# Nanobody swaps against a bacterial plasmid stabilization system protein

The starting design is a 117-residue nanobody that finds no reliable pose on its target, a bacterial plasmid stabilization system protein. All structures and effects on binding here are computational predictions, not measurements.

Target: MLPLSLSRAAVRFLDTLPPRQFRQVARRIIMLMADPRPADAERLRGYEYSRVTVGEYRVIFDIRDDVLCVVAIGERNDDEVYRRLMRR

Starting design: QVQLVESGGGLVQPGGSLRLSCAASRSLSSFILMGWYRQAPGKERESVASHLSGGETIYADSVKGRFTISRDNAKNTVYLQMNSLKPEDTAVYYCTTISYRNLRQSWGQGTQVTVSS

Structure prediction before any mutation:
């Protein structure tokens, strides 16, 4: 199971979620720590990031130095998440 | 923030046993994950044992059958029972927790385990 690192943006997004949705997303992230290359992960074209969908949300992550790095979390249809990553 | 204090490390002969303790400053119900990692000199920190809030436990292949993670909710304490210790188990052992509220991962200061003749 990999250690976890969350970006500040990911933490801020989690703080906005109601309890049930928070637990849903949190549980998915814990599962990624144990299985960081799940079958349903999609690689983002042109970037080293991967993404998984959990309900109405999307978790964008990378693995660096054997750490699971969650770089962004957003709503599934929210283009702002991708714009943030493109600036970096 | 969450404070984690490990104890129970020391020097032990191969084949021996140790029990590590990790006292948390908060109720264990506030964590989605409680676990033990270790780091040997010159190596990356690696997961040893994890206890998920739903009761599932996960062990590294190298310690399965020898190590057991457990908890005592009344004492806010997580344990690692280490049996049949090998020189390869020599490391600093760190307690870690992940909080439900913000998924912040917290770490203890570590306790040294040395397995040597």
């Amino acid at each position: 199971m990999l250690p976890l690192s969350l970006s500040r943006a990911a933490v801020r997004f989690l703080d906005t979620l109601p309890p049930r949705q928070f637990r849903q997303v949190a549980r998915r992230i814990i599962m990624l720590m144990a299985d960081p290359r799940p079958a349903d992960a999609e690689r983002l074209r042109g970037y080293e990031y991967s993404r998984v969908t959990v309900g109405e949300y999307r978790v964008i992550f990378d693995i660096r130095d054997d750490v699971l790095c969650v770089v962004a979390i957003g709503e599934r249809n929210d283009d702002e998440v991708y714009r943030r990553l493109m600036r970096r | 923030q969450v404070q984690l204090v490990e104890s129970g490390g020391g020097l032990v002969q191969p084949g021996g046993s140790l029990r590590l303790s990790c006292a948390a400053s908060r109720s264990l119900s506030s964590f989605i994950l409680m676990g033990w990692y270790r780091q040997a000199p010159g190596k990356e920190r690696e997961s040893v044992a994890s206890h998920l809030s739903g009761g599932e436990t996960i062990y590294a292949d190298s310690v399965k059958g020898r190590f057991t993670i457990s908890r005592d909710n009344a004492k806010n304490t997580v344990y690692l029972q280490m049996n049949s210790l090998k020189p390869e188990d020599t490391a600093v052992y760190y307690c870690t927790t992940i909080s439900y509220r913000n998924l912040r991962q917290s770490w203890g200061q570590g306790t040294q385990v040395t397995v040597s003749s």

Numbering runs sequentially along each chain rather than by an antibody scheme. Swaps are always in the binder, and each mutant is made from and compared with the template, the best design so far.

## Glycine in place of Leu33, tyrosine in place of Ile58

This mutant is predicted to perform far better than the start and becomes the template. A defined pose appears, with Gly33 in CDR1 grazing the target's Met1 and Ile30, and Tyr58 in CDR2 resting on its Ala34. Removing the leucine may allow a closer approach, while the ring offers a broad surface; either could be responsible.

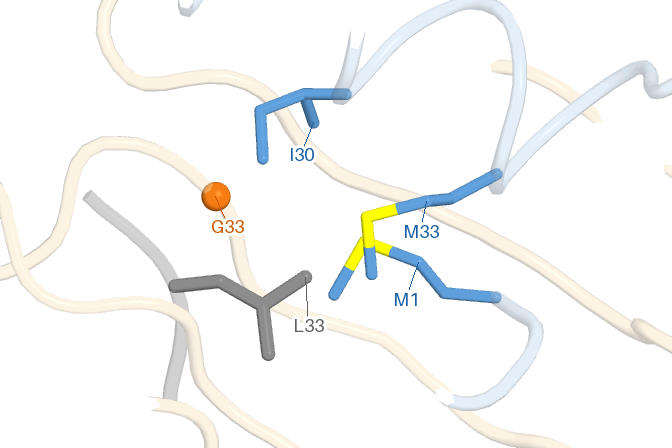
Glycine in place of Leu33 near target Met1, Ile30 and Met33, with old side chains gray, new ones orange and target residues blue. The close-ups each come from a single predicted structure, whose polar contacts are dashed; only those that persist from model to model count as bonds in the text.

## Aspartate in place of Gly54, leucine in place of Glu56

These CDR2 swaps make for a much worse predicted binder, with no settled pose. In the template, Glu56 forms a salt bridge with the target's Arg27, which Gly54 brushes. Leucine cannot pair with that charge, and the new aspartate apparently does not compensate.

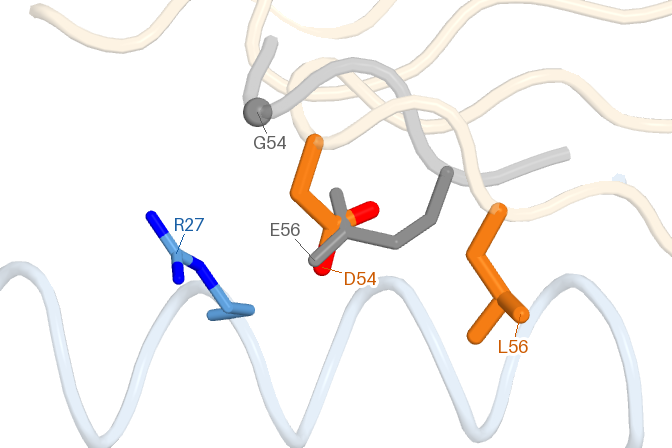
Aspartate in place of Gly54 and leucine in place of Glu56, beside target Arg27.

## Glutamine in place of Gly35 and of Leu103

This mutant is probably a far weaker binder, and its placement is uncertain. Leu103 in CDR3 lies against the target's Leu6 and Ala26, a greasy patch ill suited to an amide. Gly35 in CDR1 skims the target's Met1 and may have no room to grow.

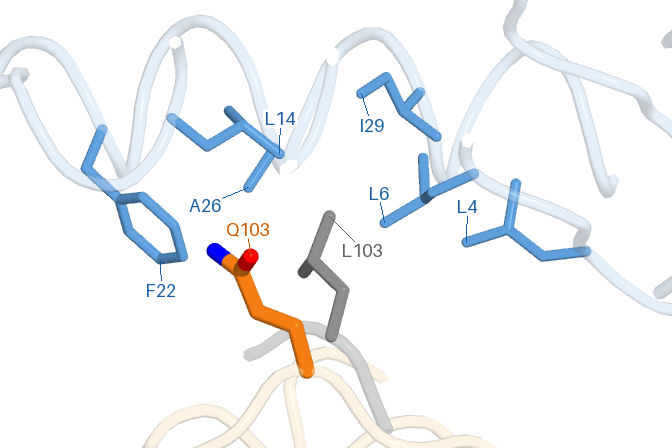
Glutamine in place of Leu103, overlaid on the template's pose near target Leu6, Phe22 and Ala26.

## Phenylalanine in place of Tyr100, isoleucine in place of Leu103

These CDR3 swaps appear highly detrimental to predicted binding, leaving no dependable pose. The template sets Tyr100 against the target's Arg23 and Leu103 against its Leu6 and Ala26. Both changes are conservative, so the lost hydroxyl or isoleucine's branch near the backbone may matter.

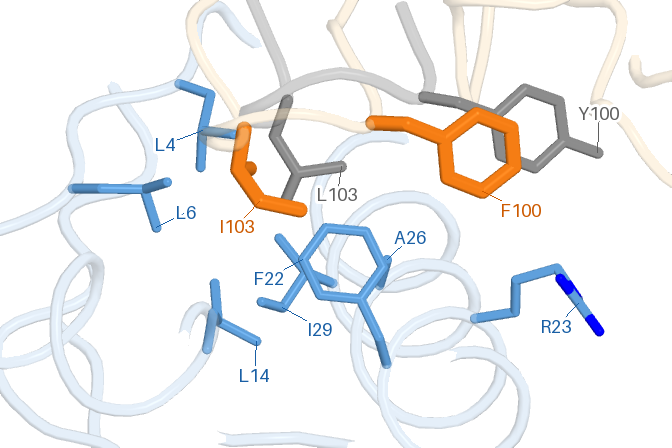
Phenylalanine in place of Tyr100 and isoleucine in place of Leu103, near target Leu6, Arg23 and Ala26.

## Threonine in place of Tyr100, proline in place of Arg101

Bearing these CDR3 swaps, the binder is predicted to bind more strongly, and it becomes the template. Position 100 moves from the target's Arg23 to its Phe22, which Pro101 also brushes; Arg101 had no steady partner. Tyr58 gains the target's Met31, while Ile32 and Ser50 ease away from its Ala26 and Met1, respectively. Proline may stiffen the loop helpfully, though neither swap is tested alone.

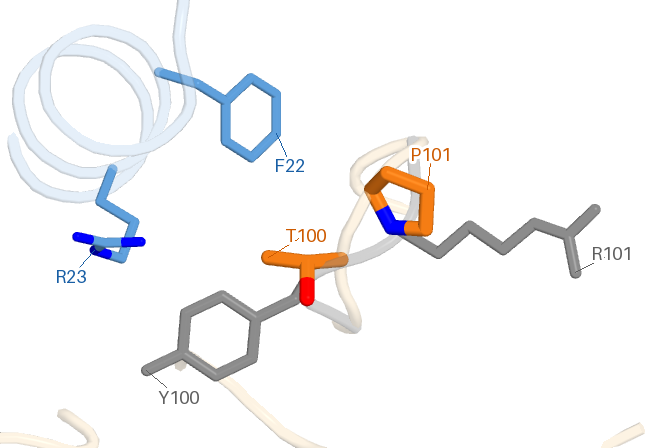
Threonine in place of Tyr100 and proline in place of Arg101, near target Phe22 and Arg23.

## Valine in place of Leu103, methionine in place of Gln105

This CDR3 mutant performs far worse in the prediction and does not dock reliably. Valine has less reach toward the target's Leu6, Phe22 and Ala26, which Leu103 covers. Gln105 touches the target's Pro3 and hydrogen-bonds to its Leu2 and Leu4 backbone, bonds that methionine's side chain cannot reproduce.

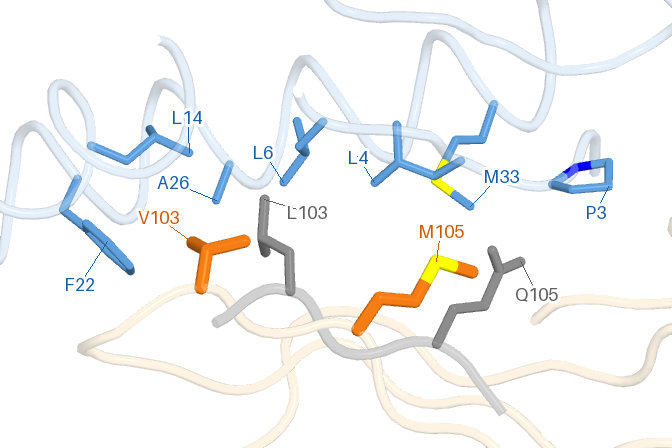
Valine in place of Leu103 and methionine in place of Gln105, near target Pro3, Leu4, Leu6 and Phe22.

## Tryptophan in place of Met34, lysine in place of Thr100

The pair makes for a much worse binder in the model. Trp34 in CDR1 only grazes the target's Met1, as methionine does. Lys100 in CDR3 keeps less of threonine's contact with the target's Phe22, while Ser50 gains a hydrogen bond to its Met1 backbone. These small shifts do not explain so large a drop.

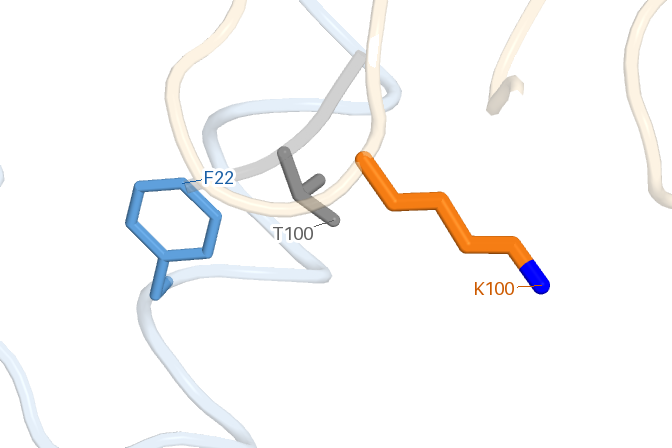
Lysine in place of Thr100, beside target Phe22.

## Isoleucine in place of Pro101, valine in place of Leu103

This CDR3 mutant is probably much the weaker binder, with no clear pose. Pro101 lightly touches the target's Phe22, and replacing it frees the backbone. Valine at 103 accompanies a second large drop, suggesting that it underfills the patch around the target's Leu6, Phe22 and Ala26.

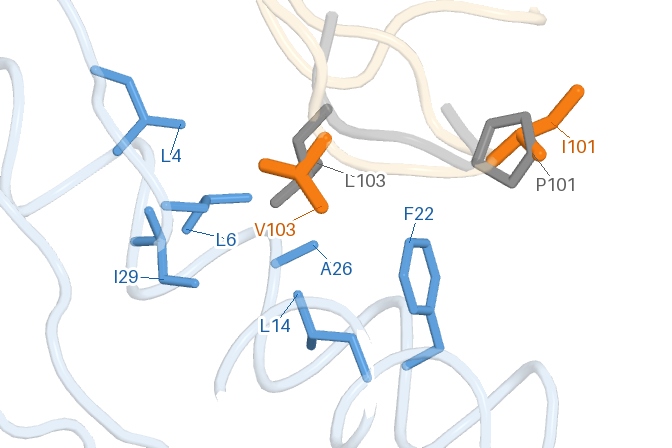
Isoleucine in place of Pro101 and valine in place of Leu103, near target Leu6, Phe22 and Ala26.

## Glycine in place of Ser50 and of Ser53

These swaps appear very harmful to computed binding, and the pose becomes indeterminate. The CDR2 serines make only light contact, Ser50 with the target's Met1 and Ala34, and Ser53 with its Arg27. Those contacts explain little; two glycines may leave the loop too flexible.

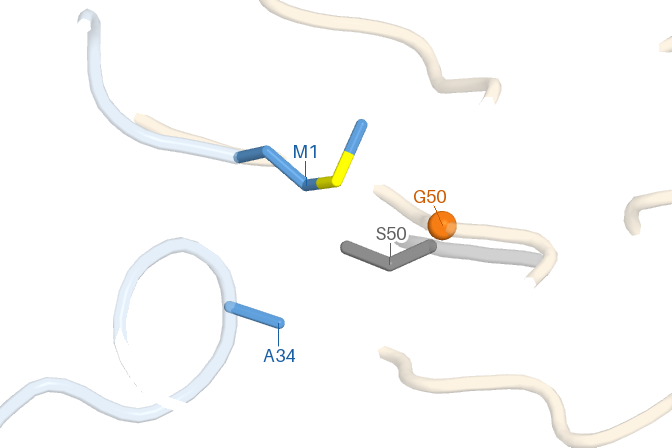
Glycine in place of Ser50, near target Met1 and Ala34.

## Asparagine in place of Ile32, phenylalanine in place of Leu103

With these swaps, the binder is expected to bind more strongly, and it becomes the template. Phe103 in CDR3 keeps leucine's contacts with the target's Leu6, Phe22 and Ala26 and adds Leu4, Leu14 and Ile29. Its ring plausibly fills a hydrophobic pocket between strand and helices, although the swap is not isolated. Asn32 in CDR1 merely skims the target's Ile30, whereas isoleucine leans on both Arg27 and Ile30.

Elsewhere, Ser50 gains a hydrogen bond to the target's Met1 backbone and closer contact with its Ala34, and Leu52 reaches its Met31. Thr100 loosens from the target's Phe22, and Arg45 and Gln105 lose hydrogen bonds to its Asp65 and Leu2 backbone, respectively.

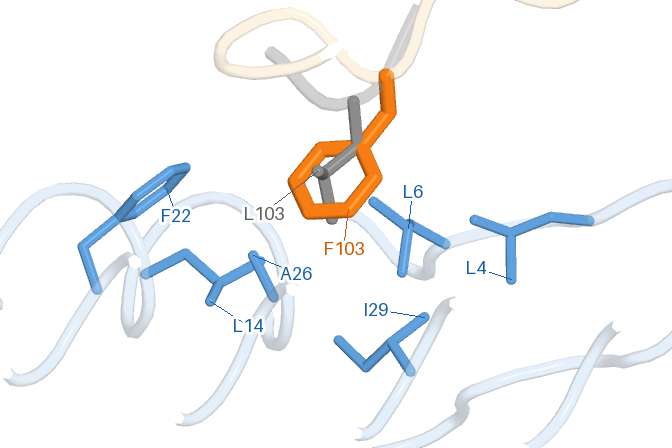
Phenylalanine in place of Leu103, among target Leu4, Leu6, Leu14, Phe22, Ala26 and Ile29.

## Methionine in place of Gly35, tryptophan in place of Phe103

This mutant is predicted to perform far worse, without a reliable pose. Tryptophan may be too large for the target pocket that Phe103 occupies. Methionine also adds bulk in CDR1 where Gly35 skims the target's Met1, so crowding at either site is possible.

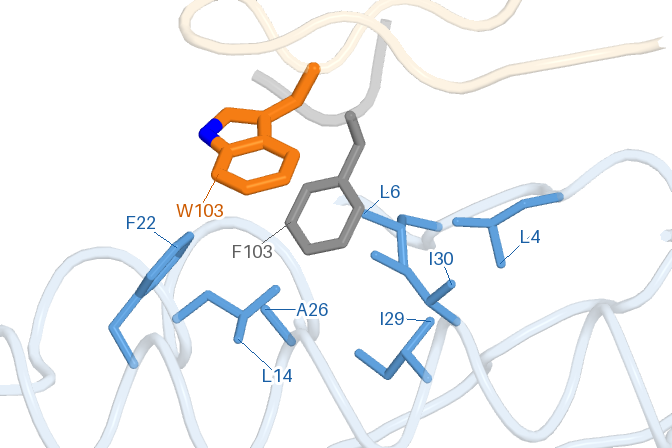
Tryptophan in place of Phe103, overlaid on the template's pose near target Leu4, Leu14, Phe22 and Ile29.

## Arginine in place of Gly33, lysine in place of Ile98

These swaps make for a far worse predicted binder that finds no definite position. Ile98 in CDR3 nestles against the target's Met1, Ile30 and Met33, and Gly33 in CDR1 borders the same patch. Long, charged side chains would be costly to bury there.

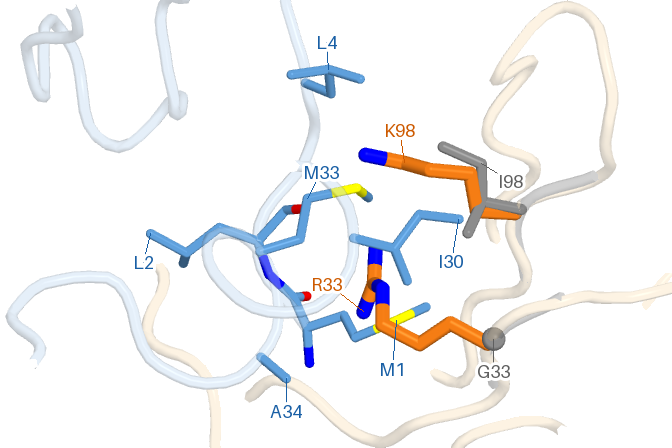
Arginine in place of Gly33 and lysine in place of Ile98, overlaid on the template's pose near target Met1, Ile30 and Met33.

## Phenylalanine in place of Leu52, leucine in place of Tyr58

This CDR2 mutant is probably far weaker, and its docking is unresolved. Leu52 rests on the target's Ile30 and Met31, and Tyr58 spans its Met31, Ala34 and Asp35. Both replacements can make hydrophobic contacts, so shape may be the problem on this helix face.

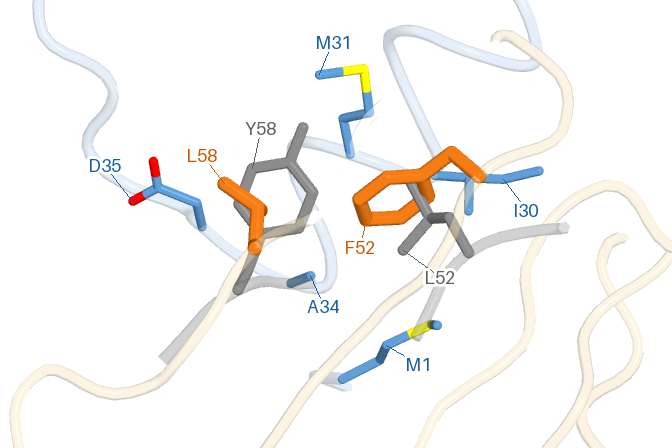
Phenylalanine in place of Leu52 and leucine in place of Tyr58, near target Ile30, Met31, Ala34 and Asp35.

## Proline in place of Glu56 and of Thr57

The prolines appear strongly detrimental to modelled binding, and no firm pose remains. Thr57 has no steady partner, but removing Glu56 again forfeits the salt bridge to the target's Arg27. Consecutive prolines may also distort CDR2.

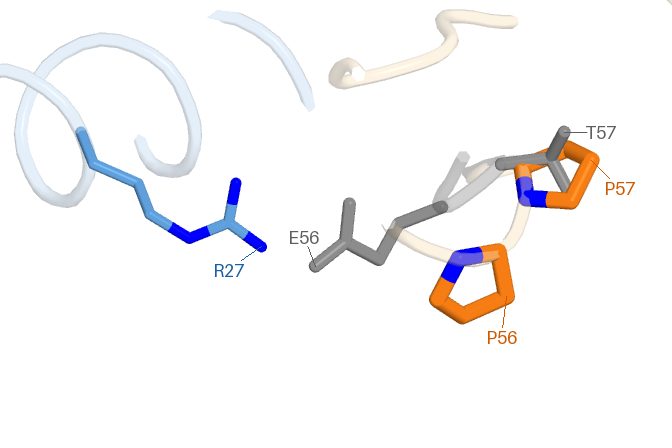
Proline in place of Glu56 and of Thr57, overlaid on the template's pose near target Arg27.

## Isoleucine in place of Gly35, tryptophan in place of Pro101

Bearing these swaps, the binder is predicted to bind much less strongly, and it sits differently. Position 35 in CDR1 leaves the target's Met1 for its Met31 and Asp35, while Trp101 in CDR3 loses proline's contact with its Phe22 and finds no steady substitute. The added bulk may not fit the original arrangement.

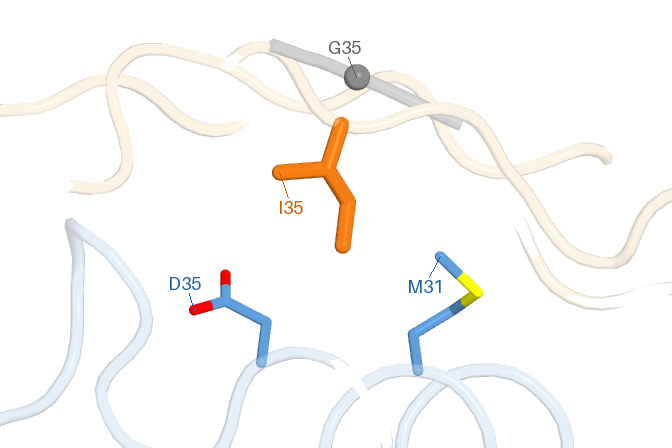
Isoleucine in place of Gly35 near target Met31 and Asp35, with the template overlaid on the new pose.

## Serine in place of Asn32, leucine in place of Tyr58

This mutant is predicted to perform about on par with the template, which stays unchanged. Ser32 in CDR1 grazes the target's Ile30 as asparagine does. Leu58 in CDR2 keeps the target's Ala34 but not its Met31 or Asp35. Ser50 loses its bond to the target's Met1 backbone, and Leu52 its contact with Met31. Since leucine is tolerated here, Phe52 is the likelier cause of the earlier drop.

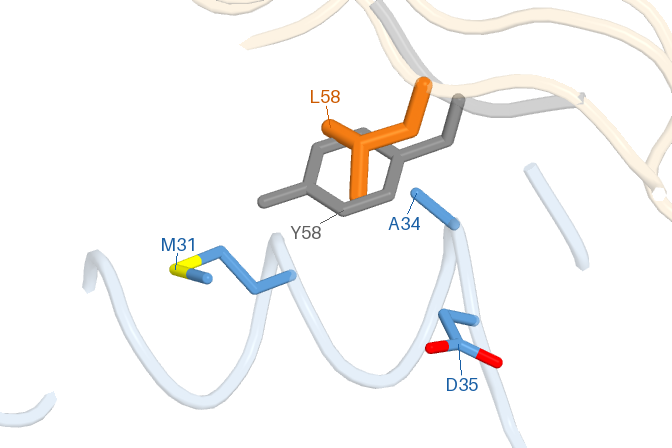
Leucine in place of Tyr58, near target Met31, Ala34 and Asp35.

## Valine in place of Leu52, phenylalanine in place of Gln105

The pair makes for a much worse computed binder with no trustworthy pose. Valine in CDR2 may fall short of the target's Ile30 and Met31. Gln105 in CDR3 lies against the target's Leu4 and hydrogen-bonds to its backbone, which a phenyl ring cannot do.

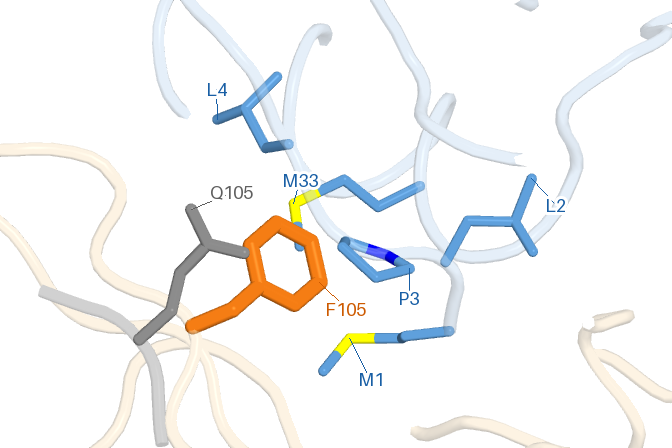
Phenylalanine in place of Gln105, overlaid on the template's pose near target Leu2, Pro3 and Leu4.

## Serine in place of Gly33, phenylalanine in place of Pro101

This mutant is probably a far weaker binder, and its pose is undefined. Even serine may crowd CDR1 where Gly33 approaches the target's Met1 and Ile30. In CDR3, phenylalanine could in principle meet the target's Phe22 as Pro101 does, but it lacks proline's backbone constraint.

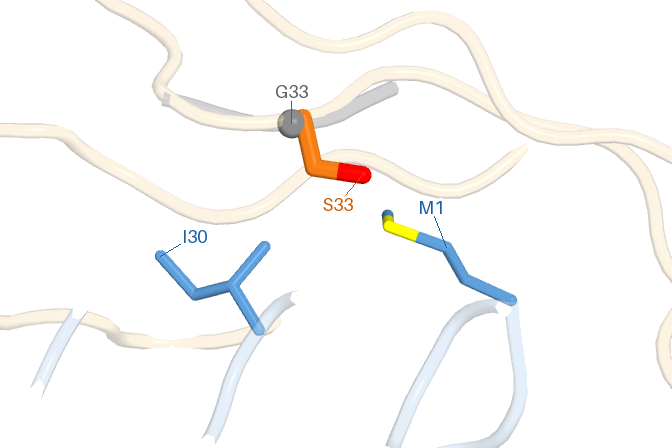
Serine in place of Gly33, overlaid on the template's pose near target Met1 and Ile30.

## Tryptophan in place of Leu52, glutamine in place of Thr100

These swaps appear severely detrimental to predicted binding, leaving the docking uncertain. Thr100 in CDR3 only brushes the target's Phe22, Ala26 and Ile30. Leu52 in CDR2 sits more closely on its Ile30 and Met31, and poor results with valine, phenylalanine and now tryptophan suggest a narrow size preference.

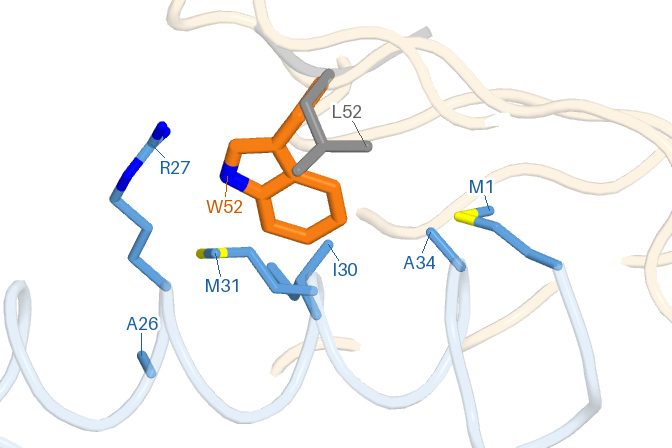
Tryptophan in place of Leu52, overlaid on the template's pose near target Arg27, Ile30 and Met31.

## The final design and what the target wants

The best design carries Asn32, Gly33, Tyr58, Thr100, Pro101 and Phe103. It has a confidently modelled interface and is predicted to bind far better than the start.

Final design: QVQLVESGGGLVQPGGSLRLSCAASRSLSSFNGMGWYRQAPGKERESVASHLSGGETYYADSVKGRFTISRDNAKNTVYLQMNSLKPEDTAVYYCTTISTPNFRQSWGQGTQVTVSS

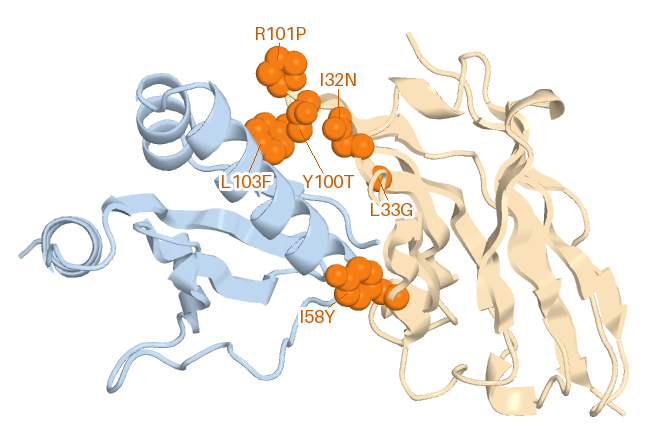
The final complex, with the target pale blue, the binder pale orange and side chains that differ from the start as orange spheres.

The predictions favor hydrophobic side chains of well-matched size: Phe103 in the pocket between the target's strand and helices, Ile98 on its Met1, Ile30 and Met33, Leu52 on its Ile30 and Met31, and Pro101 against its Phe22. Position 58 covers the target's Ala34 and seems to accept tyrosine or leucine, while 32 takes asparagine or serine.

The favored polar contacts are Glu56 with the target's Arg27, and Gln105 and Ser50 with its Leu4 and Met1 backbone, respectively. The framework contributes untested hydrogen bonds, from Trp36 to the target's Met1, Ser47 to its Met1 and Ala34, and Arg45 to its Asp66. Glu44 also lies beside that aspartate, an unresolved pairing of like charges.

Because every mutant carries two swaps, single-position preferences remain inferences. On balance, the predictions favor keeping glycine at 33 and 35, and avoiding buried charge at 98, resizing at 52, the loss of Pro101, Glu56 or Gln105, and polar, beta-branched or oversized side chains at 103.